User: How does this starting nanobody sit on its target, the chaperone SicA from Morganellaceae?

Target: MEQQNTTNRNDNNTDAQLDEYTELVTEALQQGTSLKDLEGIPAELMDGVYRFAYDFYQQGKLEEAETFFRFLCLYDFNNSDYIMGLGAVKQLQKQYETALDLYALAYIHGDNDYRPMFYGGQCNLIIGEKEKAKYCFQKVYQHSSEQELKNRAQAYLELLTTSPSNDDNQG

Nanobody: QLQLVESGGGLVQAGGSLRLSCTASGSALIMGWFRQGPGKEREFVAYIIVHAGMTYYADSVKGRFTISRDNAKNTLYLQMNSLKSEDTAVYYCAAILFGEKEWTVWGKGTRVTVSS

Predicted starting complex, target first:
């Protein structure tokens, strides 16, 4: 049976690389590493960290994803994709106020990027802030250059505007 | 509507420590400290992502200053250690509201003077 022996070897090499990244990331976060200490890290290494963070997120390994995205944010706190990634992890962990903090920051650092506003709208809706959610989706619908995102925002707006009741007046 | 009130400024000798406080009248998501020295432009010192707990510092204060927050009291702190004469400034508390790209809420400031 000539099967995936190289796959096992590749799995071991991938696990060793992941363990190395995990130790680097964990140590940097625990020691309070400054941006200055992170200068000179090759962009290719940071791309690798980002791919692992995203893979963890896709697998539902939210603690691991959070750790890696927190390191990425420490490395480059102006990178809206890193901030969005951490926000998305927090949203799946149901830490909606924390996610909203991160989406607020991602919106600041983005360039005409309304994804943080859209996901902020979802968070606000879940925590019962219907008026804030409506505001978020309206901004996406009015200003986003991404038609699919606008269409999704419009769908939320239709639901929110077609259910006028006193139940949503506390938003 | 959100109001920020700083306190804790004063005169301190070089090498000394001082702790600034900023009390907020309501909730904020991103809060920070800025400072403006004599004849200089206002400059960033530190900020905190309130619920996420993430902090960022200007290089000139890293390792000497610590930003923190007491969420129950809606109070932001800046612990300043190993103070230098170049830290002399009016220190301002500030906040960014969701959906804005600028620091739009500011306190009146508290003066810190570091003597040689």
């Amino acid at each position: 049976m000539e099967q995936q022996n190289t796959t096992n070897r590749n799995d071991n090499n991938t696990d060793a690389q992941l363990d190395e990244y995990t130790e680097l990331v964990t140590e940097a976060l625990q020691q309070g590493t400054s941006l200055k200490d992170l200068e000179g890290i090759p962009a290719e290494l940071m791309d690798g960290v980002y791919r692992f963070a995203y893979d963890f997120y896709q697998q539902g390994k939210l603690e691991e994803a959070e750790t890696f995205f927190r390191f990425l944010c420490l490395y480059d706190f102006n990178n809206s994709d890193y901030i969005m990634g951490l926000g998305a992890v927090k949203q799946l962990q149901k830490q909606y106020e924390t996610a909203l903090d991160l989406y607020a920051l991602a919106y600041i650092h983005g360039d005409n990027d309304y994804r943080p506003m859209f996901y902020g709208g979802q968070c606000n809706l879940i925590i019962g802030e219907k008026e804030k959610a409506k505001y978020c989706f309206q901004k996406v619908y009015q200003h986003s250059s991404e038609q699919e995102l606008k269409n999704r925002a419009q769908a939320y707006l239709e639901l929110l505007t077609t259910s006028p009741s006193n139940d949503d007046n506390q938003g | 509507q959100l109001q920020l009130v700083e306190s804790g400024g004063g005169l301190v000798q070089a090498g000394g420590s001082l702790r600034l406080s900023c009390t907020a009248s309501g909730s904020a998501l991103i809060m920070g400290w800025f400072r403006q020295g004599p004849g200089k432009e206002r400059e960033f010192v530190a900020y905190i992502i309130v619920h996420a707990g993430m902090t960022y510092y200007a290089d000139s204060v890293k390792g000497r200053f610590t930003i923190s927050r007491d969420n129950a009291k809606n109070t932001l702190y800046l612990q300043m250690n190993s103070l230098k004469s170049e830290d002399t400034a009016v220190y301002y508390c500030a906040a960014i509201l969701f959906g804005e790209k600028e620091w739009t809420v500011w306190g009146k400031g508290t003066r810190v003077t570091v003597s040689s």

Advisor: It lies mostly against helices. Binder Leu29, Ile49, His51 and Ala52 gather around target Asp101, while binder Phe98 rests in a largely hydrophobic patch. Numbering runs sequentially along each chain, without an antibody scheme. All structures and binding effects here are computed predictions, not laboratory measurements.

User: Is binding diminished by mutating binder isoleucine 49 to lysine?

Advisor: Yes, predicted binding is greatly diminished. Ile49 lies against target Asp101 and Leu105, whereas the variant has no reliable pose. Burying a charge probably costs more than the nearby aspartate repays.

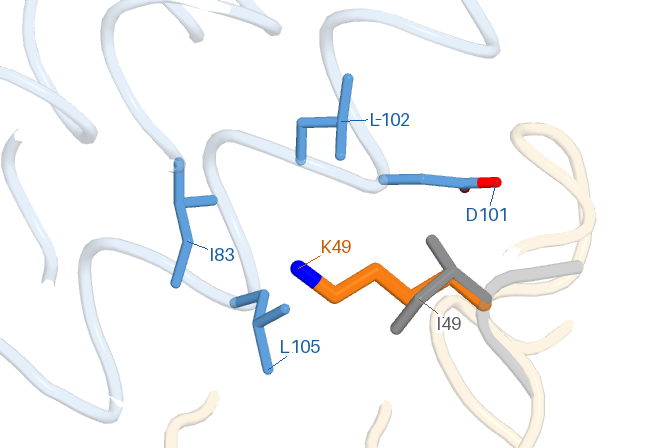
Isoleucine 49 (gray) to lysine (orange), overlaid on the earlier pose, with target Asp101, Leu102 and Leu105 (blue). Throughout, dashed lines are the polar contacts of just the one model drawn; the text follows the consensus of the predictions, so the two can differ.

User: Could histidine 51 to glutamine boost binding?

Advisor: No, it is predicted to reduce binding sharply. His51 hydrogen-bonds to target Asp101 and touches Glu97 and Thr98. With glutamine the binder's placement is uncertain, suggesting that polarity alone cannot replace the ring.

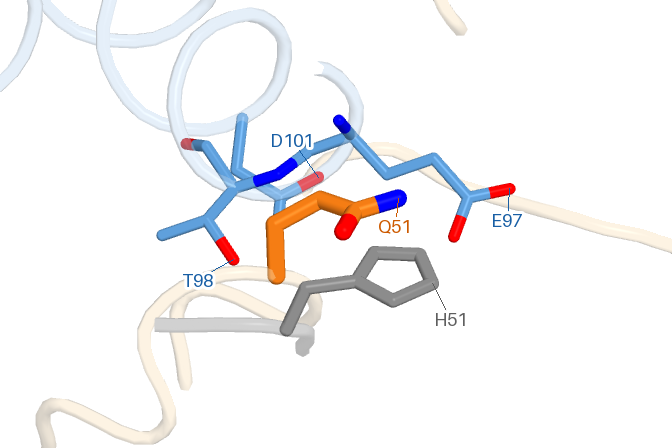
Histidine 51 to glutamine, overlaid on the earlier pose beside target Glu97, Thr98 and Asp101.

User: Say we change histidine 51 to leucine. Gain, loss, or no real change?

Advisor: A large predicted loss. Leucine cannot make histidine's side-chain hydrogen bond to target Asp101, which may be why no convincing complex emerges.

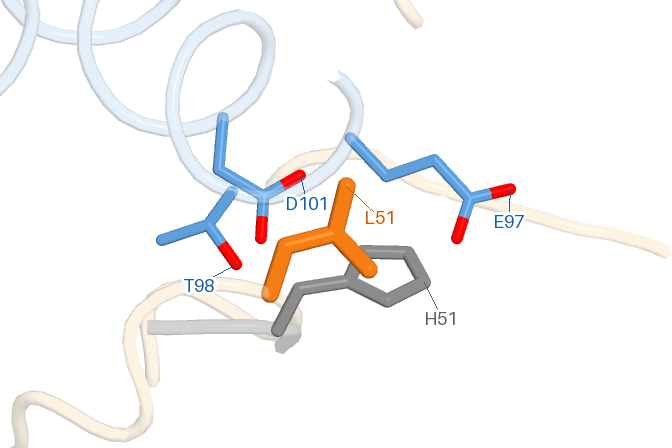
Histidine 51 to leucine, superimposed on the earlier pose near target Glu97, Thr98 and Asp101.

User: Would phenylalanine 98 to asparagine disrupt binding?

Advisor: Yes, modelled binding is severely disrupted. The ring meets target Leu100, Tyr103, Ala104, Met117 and Cys136. A small polar amide presumably cannot fill that patch, and the variant has no dependable placement.

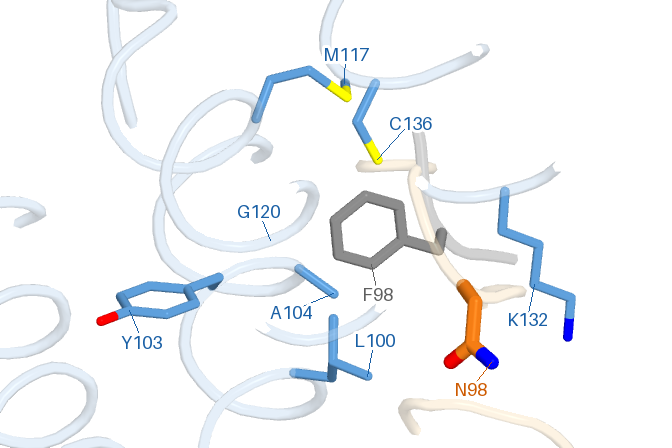
Phenylalanine 98 to asparagine, overlaid on the earlier pose among target Leu100, Tyr103 and Met117.

User: I'm worried tyrosine 47 to valine might wreck binding. Should I be?

Advisor: No, it is predicted to enhance binding greatly, and this variant becomes the current lead. Tyrosine only grazes target Phe77, Leu105 and His109, and valine just brushes Phe77. These faint contacts do not explain the gain.

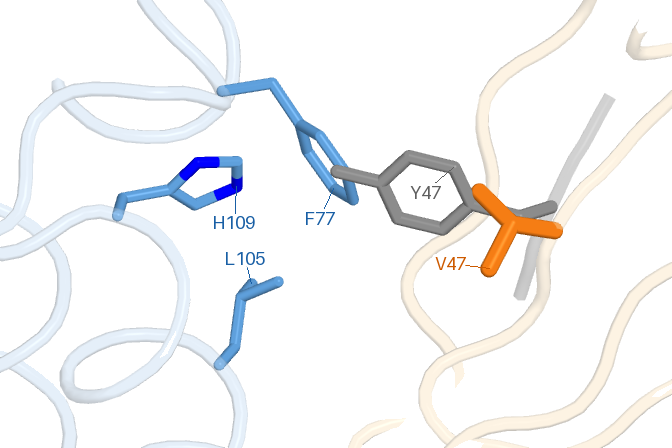
Tyrosine 47 to valine, with target Phe77, Leu105 and His109.

User: Against that lead, is binding diminished by glycine 99 to asparagine?

Advisor: Yes, computed binding falls steeply. Gly99 skims target Tyr107, Met117, Tyr135 and Lys139, while the variant cannot be placed confidently. The loop may need glycine's small size or backbone freedom.

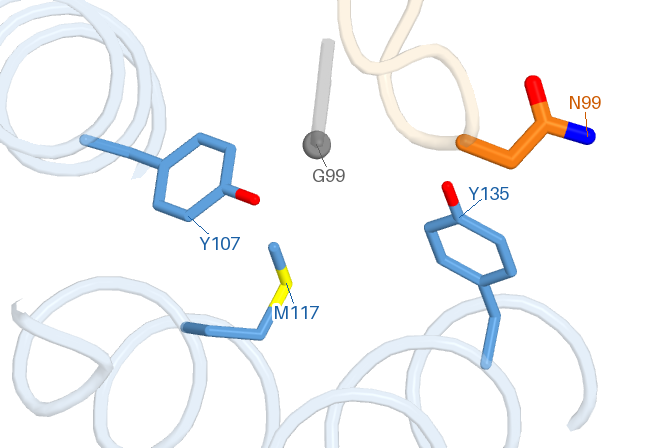
Glycine 99 to asparagine, laid over the earlier pose near target Tyr107, Met117 and Tyr135.

User: Could valine 50 to glutamate strengthen binding?

Advisor: No, it is expected to weaken it badly. The Val50 backbone hydrogen-bonds to target Asp101. Glutamate leaves the pose unresolved, perhaps because it brings negative charge near that aspartate.

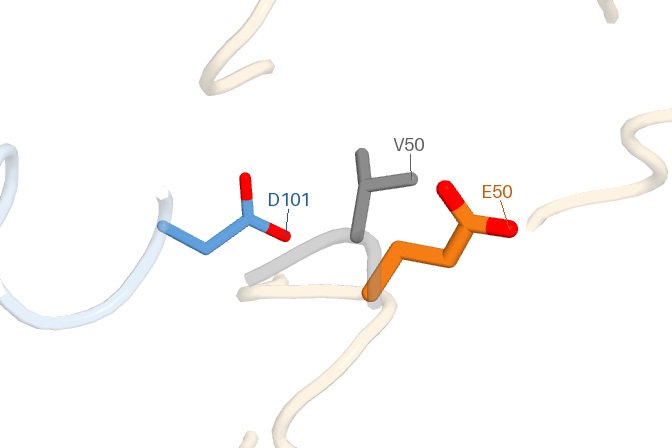
Valine 50 to glutamate, with target Asp101.

User: Suppose we mutate histidine 51 to glycine. Gain, loss, or neither?

Advisor: A heavy predicted loss. Glycine removes the ring and its hydrogen bond to target Asp101, and no trustworthy pose remains. The side chain appears to be an anchor.

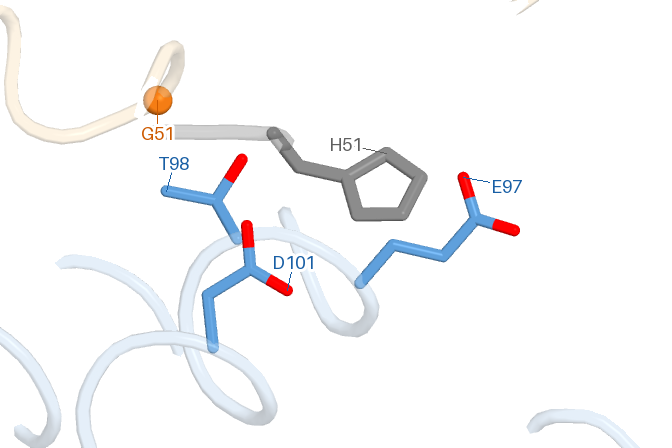
Histidine 51 to glycine, overlaid on the earlier pose beside target Glu97, Thr98 and Asp101.

User: Would leucine 29 to isoleucine disrupt binding?

Advisor: Yes, predicted binding weakens. Isoleucine keeps leucine's contact with target Asp101 but loses Leu100, and binder His51 loses target Thr98. Branching nearer the backbone may fit less well.

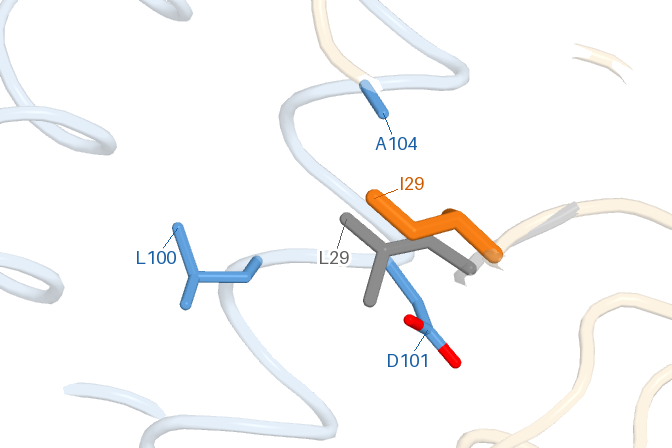
Leucine 29 to isoleucine, with target Leu100, Asp101 and Ala104.

User: Should I worry about alanine 52 to isoleucine?

Advisor: Yes, binding is predicted to worsen greatly. Contact with target Leu102 survives, but the backbone hydrogen bond to target Asp101 disappears. The extra bulk probably displaces the loop.

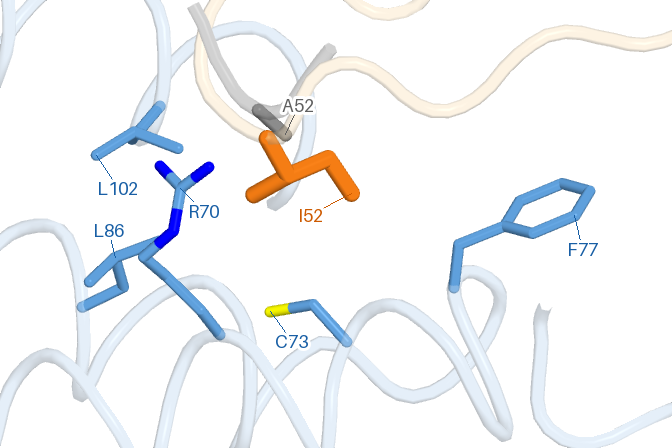
Alanine 52 to isoleucine, with the earlier binder overlaid on the new pose near target Cys73, Phe77 and Leu102.

User: Is binding diminished in the isoleucine 96 to lysine variant?

Advisor: Yes, drastically so in the prediction. Both side chains touch target Ile108, so contacts alone do not explain it. A charge may be poorly tolerated against that hydrophobic neighbour.

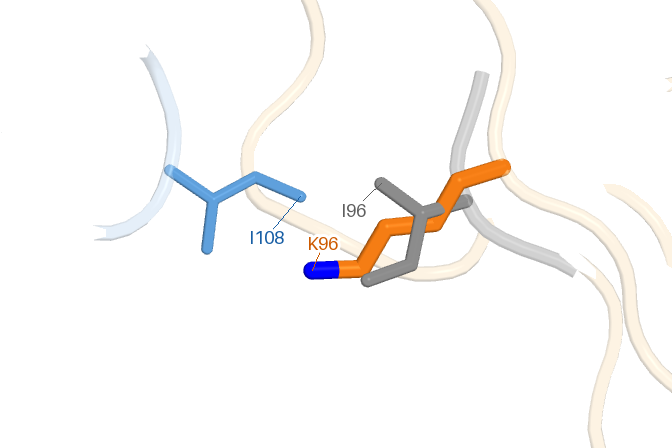
Isoleucine 96 to lysine, with target Ile108.

User: Could phenylalanine 98 to leucine boost binding?

Advisor: No, it is expected to reduce it. Leucine keeps target Cys136 but trades Leu100, Tyr103, Ala104 and Met117 for Lys132 and Tyr135, with a backbone hydrogen bond to the latter. Binder Leu29 also exchanges target Asp101 for Ala104. The new contacts apparently fail to compensate.

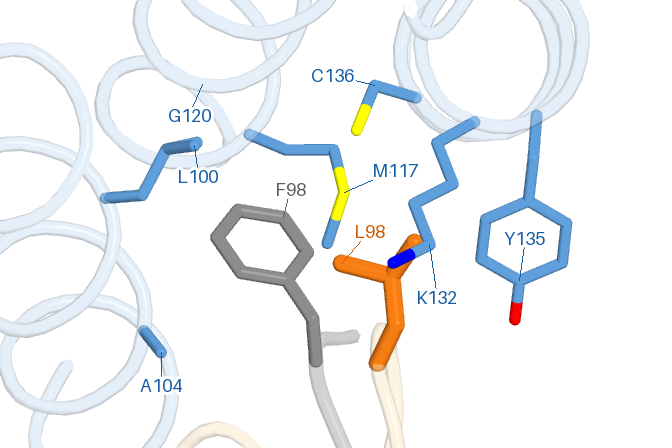
Phenylalanine 98 to leucine, with target Leu100, Met117, Lys132, Tyr135 and Cys136.

User: Say we change leucine 29 to phenylalanine. Gain, loss, or no real change?

Advisor: No real change is predicted, so the current lead stands. Both residues rest on target Leu100 and Asp101, and the larger ring seems to add nothing.

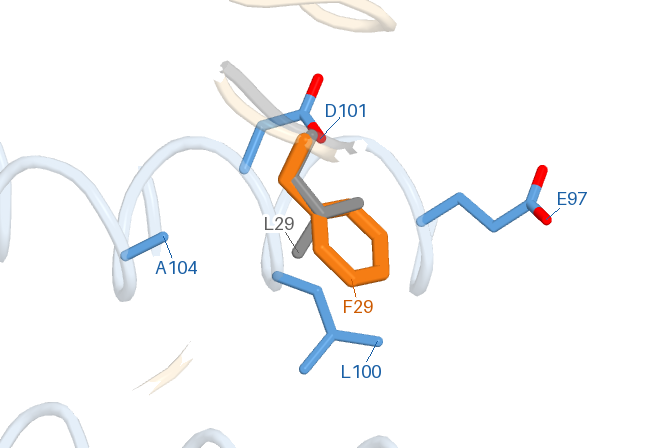
Leucine 29 to phenylalanine, with target Leu100 and Asp101.

User: Would leucine 29 to asparagine disrupt binding?

Advisor: No, it enhances modelled binding and joins Val47 in the current lead. Asparagine gives up target Leu100, touches Ala104 and adds a hydrogen bond to Asp101. An amide donor plausibly suits that carboxylate better than a hydrocarbon does.

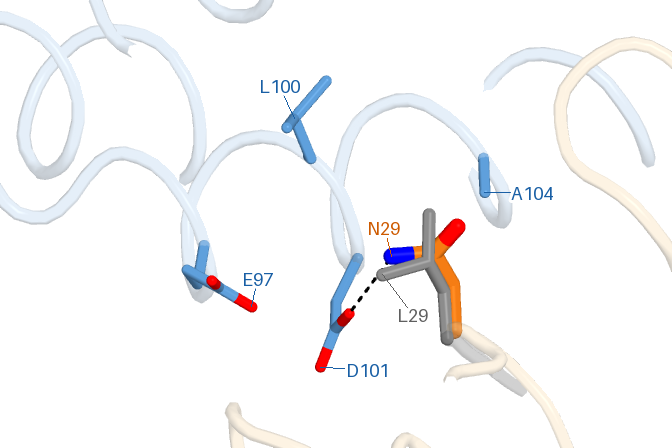
Leucine 29 to asparagine, with target Leu100, Asp101 and Ala104.

User: I'm worried isoleucine 49 to leucine might hurt. Should I be?

Advisor: No, predicted binding improves, and the current lead takes this mutation too. Leucine retains target Asp101 and Leu105 and also reaches Leu102, suggesting a better fit of shape. Meanwhile binder Met54 gains target Cys73, and binder Asn29 loses target Ala104.

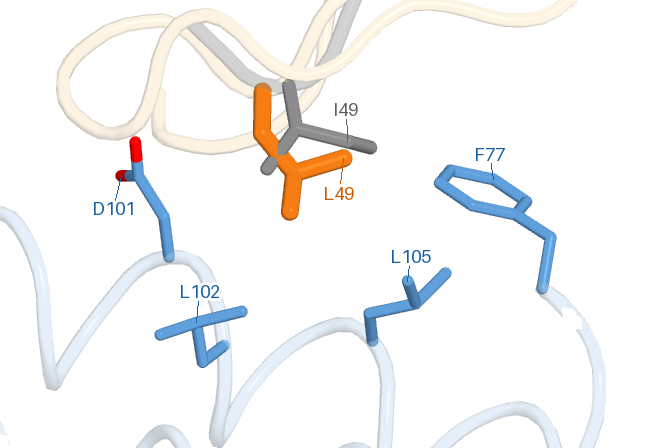
Isoleucine 49 to leucine, with target Asp101, Leu102 and Leu105.

User: Is binding diminished by serine 27 to aspartate?

Advisor: No, computed binding stays about level, and the lead keeps serine. Ser27 grazes target Lys132, whereas aspartate sits near the like-charged target Glu97, and binder Met54 loses target Cys73. The position may be too peripheral for repulsion to matter much.

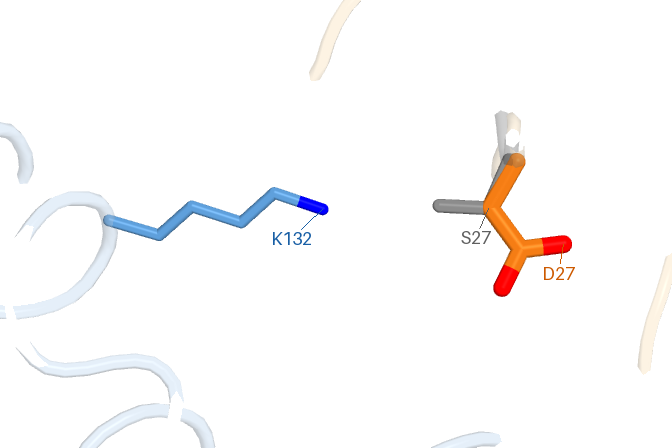
Serine 27 to aspartate, with target Lys132.

User: Could histidine 51 to leucine boost binding in the current lead?

Advisor: No, it is predicted to reduce it. The side-chain hydrogen bonds that histidine now makes to target Glu97 and Asp101 vanish, though the backbone bond to Asp101 persists. Binder Asn29 and Ala52 pick up target Ala104 and Leu102, respectively. The loss is milder than before, perhaps cushioned by the mutations carried forward.

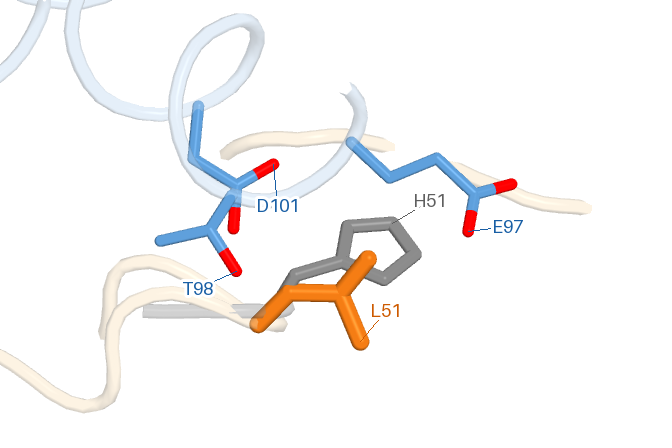
Histidine 51 to leucine, with target Glu97, Thr98 and Asp101.

User: Say we put phenylalanine 98 to leucine into this lead. Gain, loss, or neither?

Advisor: No real change is predicted, and Phe98 stays. This time leucine holds the hydrophobic patch apart from target Leu100, which may explain the tolerance. Binder Asn29 regains target Ala104, binder Met54 loses target Cys73, and binder His51 loses its hydrogen bond to target Glu97.

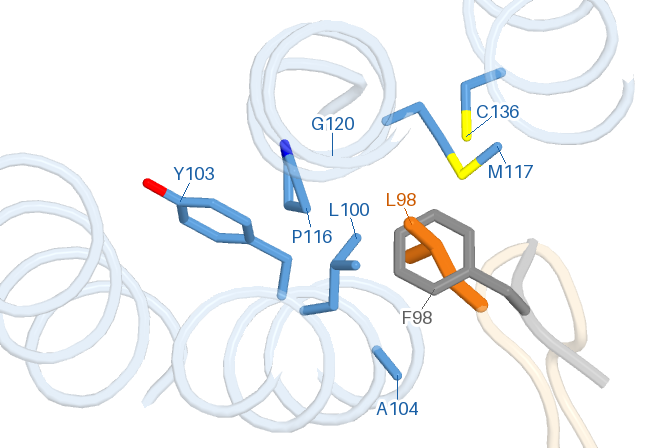
Phenylalanine 98 to leucine, with target Tyr103, Ala104, Met117 and Cys136.

User: Which variant ranks highest, and what does this target want?

Advisor: The best combines tyrosine 47 to valine, leucine 29 to asparagine and isoleucine 49 to leucine, and is predicted to bind far better than the start.

Its sequence: QLQLVESGGGLVQAGGSLRLSCTASGSANIMGWFRQGPGKEREFVAVILVHAGMTYYADSVKGRFTISRDNAKNTLYLQMNSLKSEDTAVYYCAAILFGEKEWTVWGKGTRVTVSS

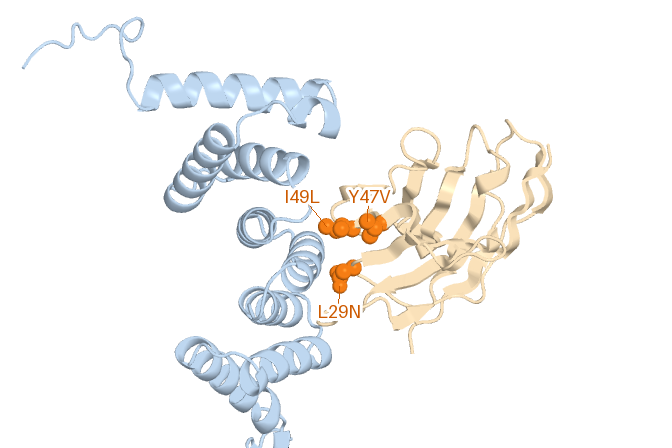
The final complex, with the target pale blue, the binder pale orange and the mutated side chains as orange spheres.

The predictions favor surrounding target Asp101 with hydrogen bonds, from the binder's Asn29 and His51 side chains and the backbone of residues 50 to 52. Histidine outperforms every replacement tried at 51.

They also favor hydrophobic packing around that centre: binder Leu49 on target Leu102 and Leu105, binder Ile96 on target Ile108, and binder Phe98 among target Tyr103, Met117 and Cys136. Leucine matches that phenylalanine only in the best design. Binder Ile30, Met54, Tyr56 and Lys101 make further contacts, but no variant tests them.

Elsewhere in the binder, the predictions prefer valine to tyrosine at 47, and small residues at 52 and 99. They argue against lysine at 49 or 96, glutamate at 50, isoleucine at 29 and a small polar side chain at 98.